# Editing a nanobody against a MarR family regulator

A leucine projects from a helix of the target, and four side chains of the starting nanobody gather around it. The target is a MarR family transcriptional regulator from Candidatus Bathyarchaeota, and the sequence here may be one domain of it.

Target sequence: MEDLRRNALWLILVETARSLPMYKHHKAYVRDSVLPEEPEVSAEDLAHRLEMPLGEALVILAELRDGGAD

Starting nanobody: QVQLVESGGGSVQAGGSLRLSCAASGSLFSNNLMGWFRQAPGKEREGVAALLTKESSEYYANSVKGRFTVSLDNAKNTVYLQMNSLKPEDTALYYCAAFDIKDPKSTLRIRQAYWGQGTQVTVSA

The predicted pose of the binder on its target:
Amino acid sequence: MEDLRRNALWLILVETARSLPMYKHHKAYVRDSVLPEEPEVSAEDLAHRLEMPLGEALVILAELRDGGAD
Amino acid sequence: QVQLVESGGGSVQAGGSLRLSCAASGSLFSNNLMGWFRQAPGKEREGVAALLTKESSEYYANSVKGRFTVSLDNAKNTVYLQMNSLKPEDTALYYCAAFDIKDPKSTLRIRQAYWGQGTQVTVSA
């Protein structure tokens, strides 16, 4: 079973997600308001709830769970 | 078991257009990530374009953004890559791939990957 983040498409997902106009705002909201109460929230739930593309949600969750907070 | 077959490659002059097709022999309707990759001689394989099949959002490498468009025709079980304003640096063997992503919560795992054999694109100056 392979990690999507090691796939060559991951960079494309990241580049596109970070260029979206709401990316910084969505990421801050997920970090501050969602993850503290729902640490296991899915990318699909976030995408639906915040009306953002699924690829943006995947990237935001990966950055917050693997990397430091902004 | 899914087989992917690319077609539509060829030779064109710079500024020209080509449309690649990637036909699947089986169902791709699960929450799959579909993508186009390319590899030029002596270089690493790189991602070109991707589509998450249950939504309309499209993802592109910065080097092709605005020139290439990825799309899916569900009725034909086929993914397309429309390539416009082609440049010599777009010359490569182009592959399509389909991935079955397992996304329980925070886990970003690929359960299954299917790859095509590739179709050559050559862009002359």

Numbering is sequential along each chain and follows no antibody scheme. All structures and changes in binding here are computed, not measured.

That leucine is target Leu9, and its partners are binder Leu33, Phe37, Ala50 and Phe99. The binder's CDR2 loop also meets target Leu54 and Gly55, while CDR3 runs along the target's N-terminus. Each design is made from, and compared with, the best so far, called the baseline.

Design 1. The binder takes phenylalanine in place of Leu52, which rests against target Leu54, and arginine in place of Thr107, which has no lasting contact. Given these edits, the model expects improved binding, and both enter the baseline. Phe52 reaches target Leu54 and Leu58, binder Leu108 also meets Leu58, and Arg107 finds no steady partner. The ring may cover these leucines more fully, though neither edit is tested alone.

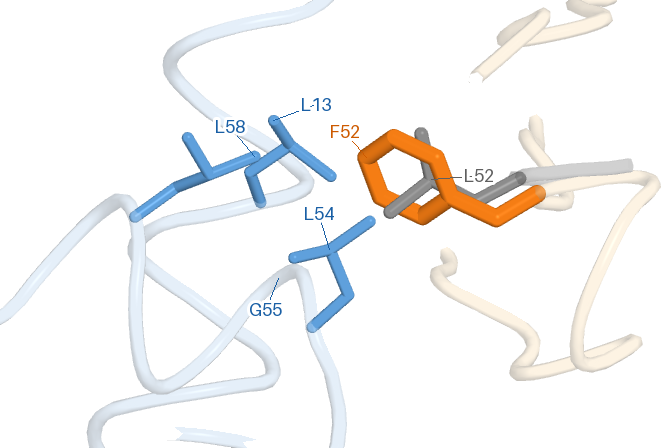
Phenylalanine in place of Leu52 near target Leu54 and Leu58, with the old side chain gray, the new one orange and target residues blue. Dashes in these pictures mark polar contacts in a single prediction; the text follows the consensus of the predictions, so the two can differ.

Design 2. The edits are lysine in place of Tyr59 and glutamate in place of Asp103. Tyr59 lies against target Ile12, Leu13, Thr16 and Gly55 and hydrogen-bonds to the Gly55 backbone; Asp103 bonds to the backbone of target Ala43. For this variant, predicted affinity declines sharply. Glu103 adds a salt bridge to target Arg65, but Lys59 loses Gly55, and the binder framework loses hydrogen bonds to target Glu15 and Thr16. A flexible, charged chain probably suits this largely nonpolar patch poorly.

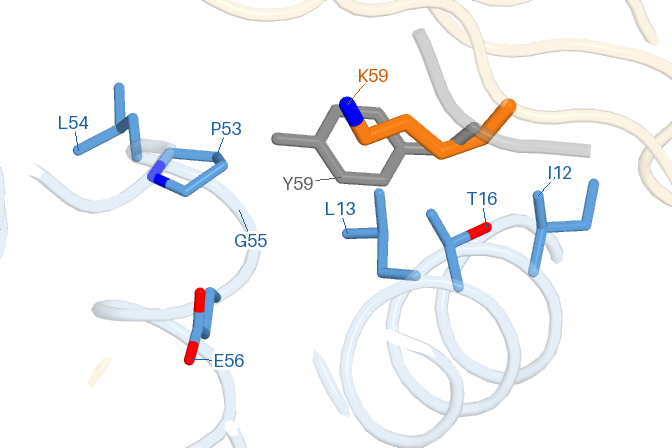
Lysine in place of Tyr59, with target Ile12, Leu13, Thr16 and Gly55.

Design 3. At the same two positions, the binder takes phenylalanine in place of Tyr59 and tyrosine in place of Asp103. In predicted binding, the advantage goes to the baseline. Phe59 keeps the ring contacts but has no hydroxyl to bond with target Gly55. Tyr103 trades its hydrogen bond for contact with target Glu44, Leu54 and Leu58, while other CDR3 contacts lapse. Either edit could be responsible.

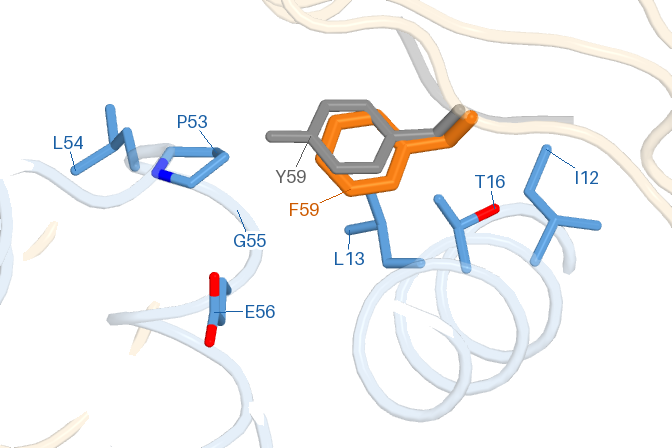
Phenylalanine in place of Tyr59, with target Ile12, Leu13, Thr16 and Gly55.

Design 4. The single edit is aspartate in place of Glu55, which touches target Leu54 and hydrogen-bonds to its backbone. This variant is a keeper, predicted to bind better, and becomes the baseline. Asp55 retains just the hydrogen bond, but binder Phe52, Lys54 and Ser106 gain contacts with target Leu13, Glu44 and Val41, respectively. Making the same bond with a shorter side chain may let CDR2 settle closer.

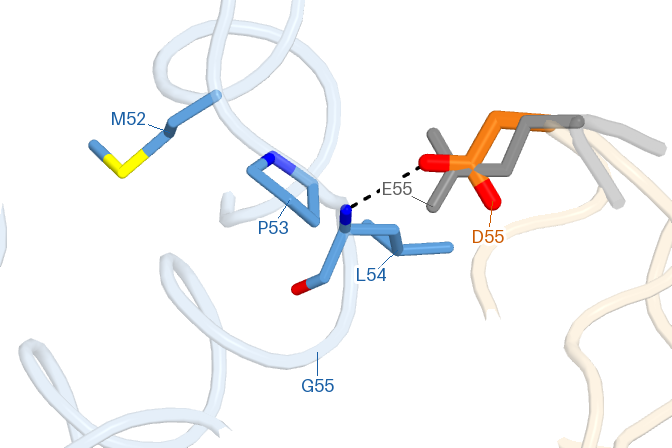
Aspartate in place of Glu55, with target Pro53, Leu54 and Gly55.

Design 5. The binder takes isoleucine in place of Ala50, which touches target Leu9, and asparagine in place of Tyr59, which links the same helix to target Gly55. In the prediction, this pair greatly underperforms the baseline. Ile50 adds target Ile12 and Leu13, while Asn59 loses Ile12 and Gly55. Asparagine is probably too short to span the surface that tyrosine covers, and the bulk of Ile50 may cost something too.

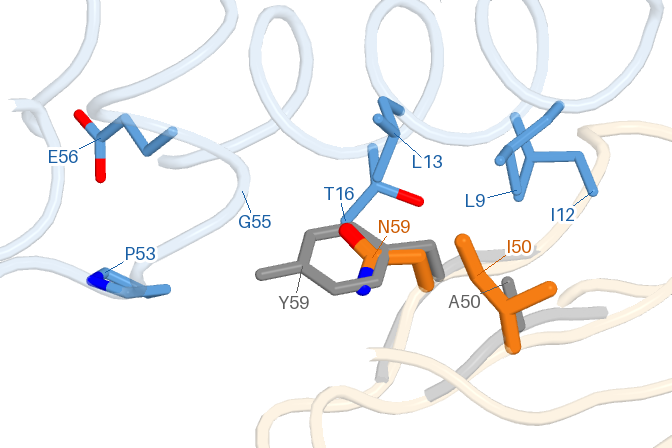
Asparagine in place of Tyr59 and isoleucine in place of Ala50, with target Leu9, Ile12, Leu13 and Gly55.

Design 6. The edits are valine in place of Phe52, which contacts target Leu13, Leu54, Gly55 and Leu58, and aspartate in place of Tyr59, which shares Leu13 and Gly55. Given these edits, the model expects greatly diminished binding. It cannot place the binder reliably, so new contacts are unknown. Removing two rings and bringing a charge to a nonpolar surface is a plausible cause.

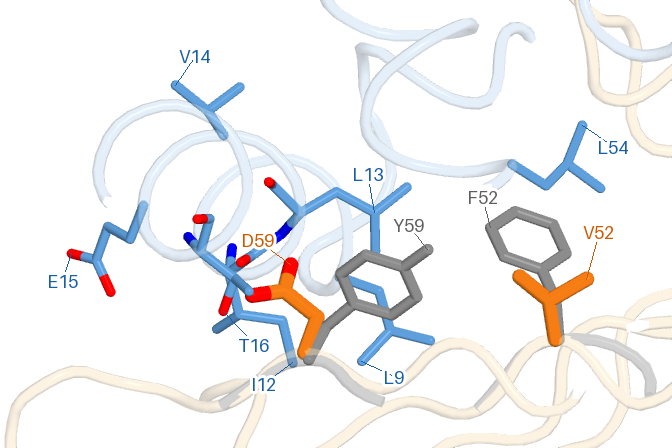
Aspartate in place of Tyr59 and valine in place of Phe52, laid onto the earlier pose near target Leu13, Thr16 and Leu54.

Design 7. The binder takes leucine in place of Ile101, which grazes target Leu4, and valine in place of Pro104, which has no steady partner. For this variant, predicted affinity improves, and both edits join the baseline. Leu101 makes no lasting contact, but Val104 meets target Met1, as do binder Lys102 and Arg111. Meanwhile, hydrogen bonds to target Leu4 and Val41 disappear. Replacing the rigid proline may let CDR3 close around the methionine, although the two edits' effects cannot be separated.

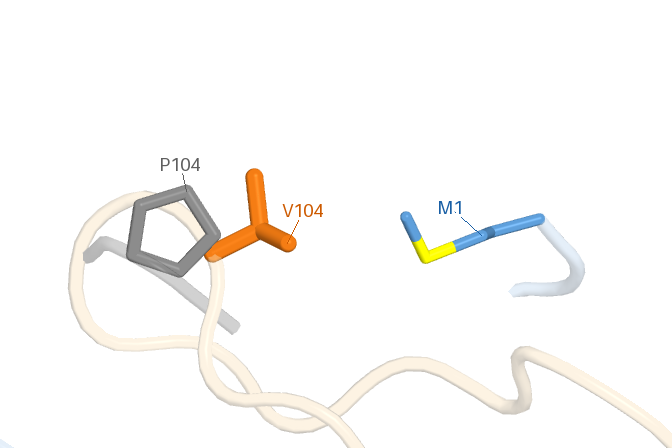
Valine in place of Pro104, with target Met1.

Design 8. The edit is serine in place of Arg109, which touches target Met1 and forms a salt bridge with target Asp3. Against the baseline, predicted binding is a tie, so Arg109 stays. Ser109 only brushes target Glu2 and Leu4. The salt bridge seems to add little, perhaps because water competes for both charges.

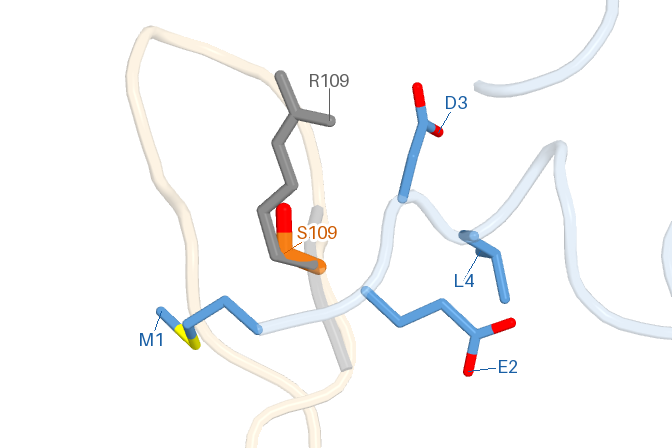
Serine in place of Arg109, with target Met1, Glu2, Asp3 and Leu4.

Design 9. The edits are phenylalanine in place of Ser106 and lysine in place of Arg107. Ser106 hydrogen-bonds to the backbone of target Glu40; Arg107 pairs with target Asp66 but sits near target Arg5 and Arg65. The variant brings no predicted gain or loss, and the baseline stands. Phe106 leans on Glu40, and Lys107 keeps the salt bridge. The new packing may offset the lost hydrogen bond, or neither may matter much.

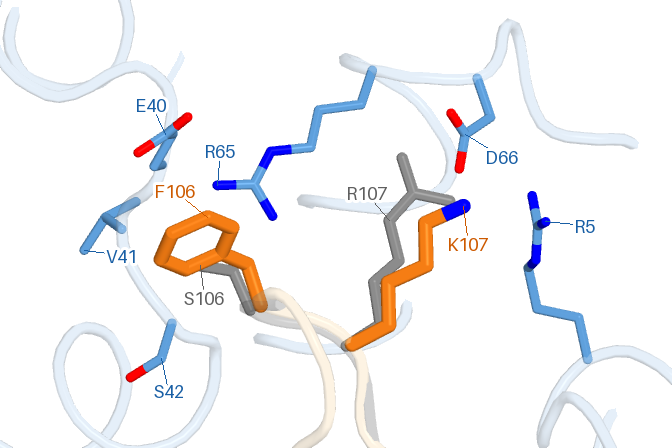
Phenylalanine in place of Ser106 and lysine in place of Arg107, with target Arg5, Glu40, Arg65 and Asp66.

Design 10. The binder takes glycine in place of Ser106 and threonine in place of Arg107, again changing the partners of target Glu40 and Asp66. This pair roughly matches the baseline in modelled binding and is not kept. Gly106 only skims target Arg65, and Thr107 target Asp3, so both polar links appear dispensable. Threonine is the starting residue at 107, which hints that Phe52 matters more in design 1.

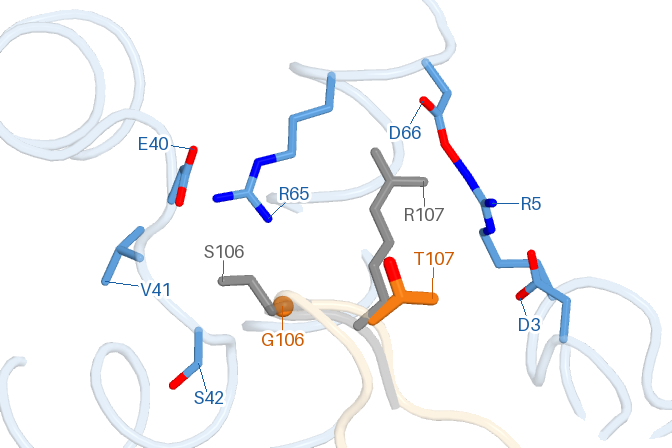
Glycine in place of Ser106 and threonine in place of Arg107, with target Asp3, Glu40, Arg65 and Asp66.

Design 11. The edits are leucine in place of Ala50, which touches target Leu9, and serine in place of Arg111, which touches target Met1. Given these edits, the model expects diminished binding. Ser111 still meets Met1. Leu50 adds target Ile12 and Leu13, but binder Phe52 loses Leu13 and binder Phe99 loses target Asn7. A larger residue at 50 may crowd its neighbours, which would also fit design 5, though neither design isolates it.

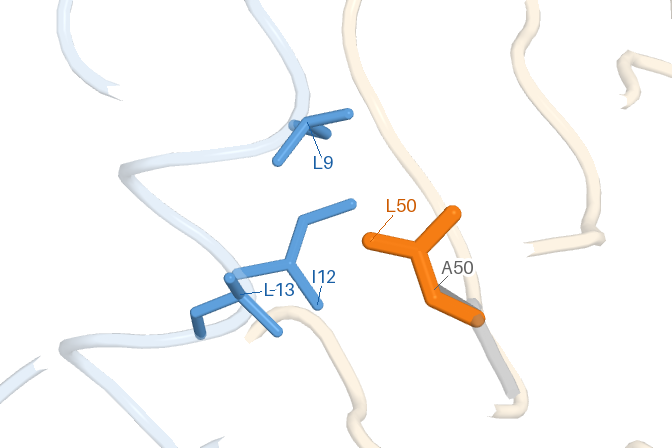
Leucine in place of Ala50, with target Leu9, Ile12 and Leu13.

Design 12. The binder takes glycine in place of Phe52, which covers target Leu13, Leu54 and Leu58, and histidine in place of Ser106, the partner of target Glu40. For this variant, computed affinity falls steeply. His106 still bonds to Glu40, but Gly52 has no stable contact, and binder Leu33 and Ala50 both leave target Leu9. Losing the ring probably removes a support that holds the binder in position.

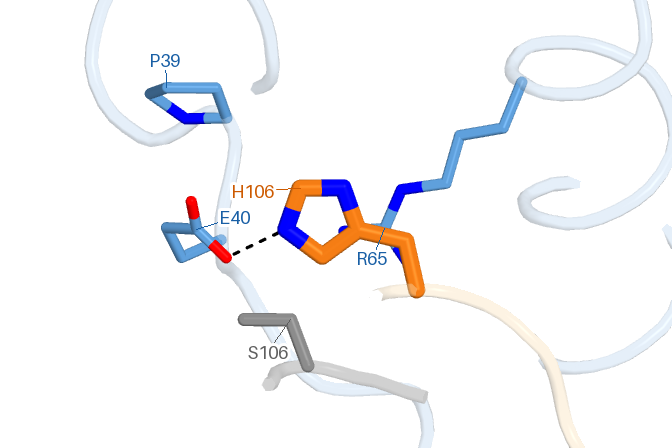
Histidine in place of Ser106 near target Pro39, Glu40 and Arg65, with the old binder laid onto the new pose.

Design 13. The single edit is tyrosine in place of Arg107, the salt-bridge partner of target Asp66. Between variant and baseline, predicted binding is about even, so arginine stays. Tyr107 lies against target Arg65. Losing the attraction to Asp66 may be balanced by ending the repulsion from target Arg5 and Arg65.

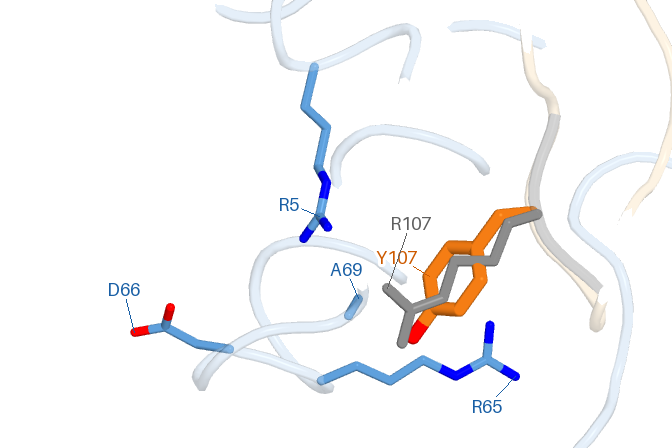
Tyrosine in place of Arg107, with target Arg5, Arg65 and Asp66.

Design 14. The edits are tryptophan in place of Tyr59 and tyrosine in place of Ser106, which bond to the backbones of target Gly55 and Glu40, respectively. This variant is one to drop, predicted to bind far worse. Tyr106 keeps a bond to Glu40. Trp59 spreads to target Ala17, Leu20, Pro53 and Glu56, yet loses Ile12 and the Gly55 hydrogen bond. Exact fit seems to matter more here than the area covered.

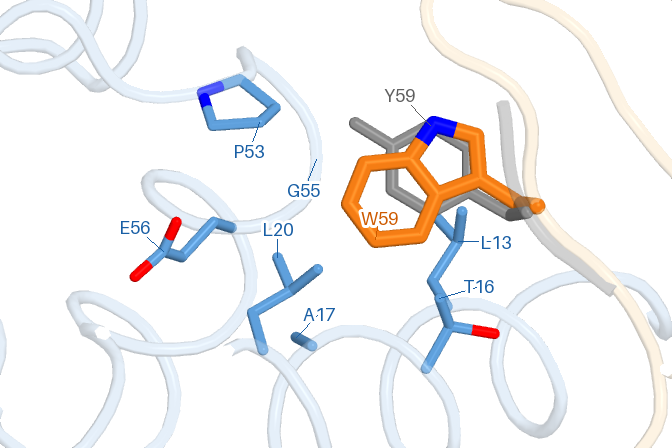
Tryptophan in place of Tyr59, with target Leu13, Thr16, Leu20 and Gly55.

Design 15. The binder takes glutamate in place of Asp55 and lysine in place of Tyr59, which bond to the backbones of target Leu54 and Gly55, respectively. In the prediction, this pair falls far short of the baseline. No dependable binding geometry emerges, so contacts cannot explain the result. It does agree with earlier designs, since it reverses design 4 and repeats an edit from design 2.

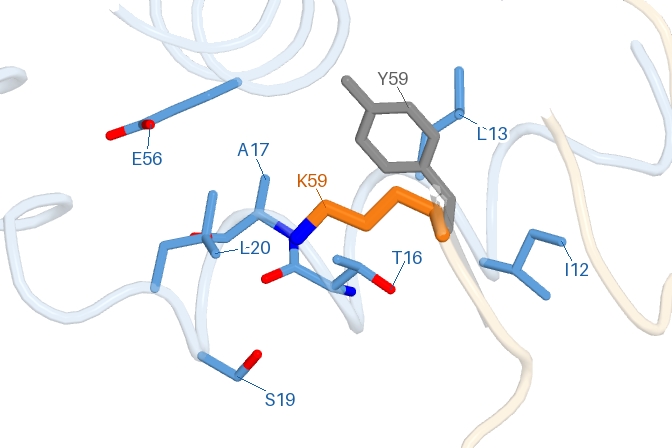
Lysine in place of Tyr59, laid onto the earlier pose near target Ile12, Leu13 and Thr16.

Design 16. The edits are tyrosine in place of Arg107, which pairs with target Asp66, and valine in place of Arg111, which touches target Met1. Given these edits, the model expects essentially unaltered binding, and neither is kept. Tyr107 grazes target Arg65, and Val111 keeps Met1, although binder Lys102 loses it. The contact from position 111 apparently needs no charge.

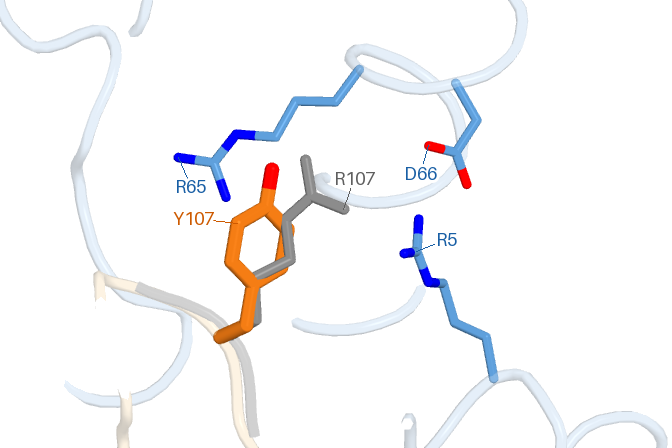
Tyrosine in place of Arg107, with target Arg5, Arg65 and Asp66.

The best overall is design 7, which has a confidently modelled interface and is predicted to bind far better than the start. It carries phenylalanine in place of Leu52, aspartate in place of Glu55, leucine in place of Ile101, valine in place of Pro104 and arginine in place of Thr107.

Final nanobody: QVQLVESGGGSVQAGGSLRLSCAASGSLFSNNLMGWFRQAPGKEREGVAALFTKDSSEYYANSVKGRFTVSLDNAKNTVYLQMNSLKPEDTALYYCAAFDLKDVKSRLRIRQAYWGQGTQVTVSA

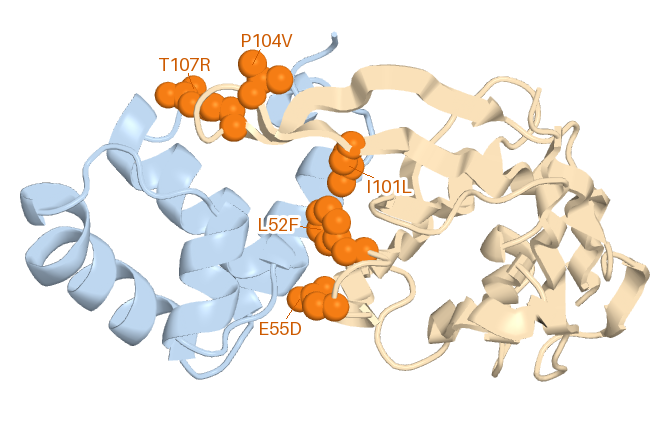
The final complex, with the target pale blue, the binder pale orange and side chains that differ from the start as orange spheres.

For this target, the predictions favor a close nonpolar fit around its Leu9, Ile12, Leu13, Leu54 and Leu58, backed by hydrogen bonds to its backbone. On the binder, that means phenylalanine at 52, the short aspartate at 55, and tyrosine at 59, where one residue supplies both a ring and a hydroxyl. A small alanine appears to suit position 50, and Leu101 with Val104 is favored as a pair, with CDR3 gathered around target Met1.

Binder positions 106, 107, 109 and 111 tolerate varied side chains, and the salt bridges from 107 and 109 bring little predicted benefit. The predictions argue against shrinking 52, enlarging 50 or replacing Tyr59. Each of those edits comes paired with another, but every design containing one is expected to bind worse, even when it gains new contacts.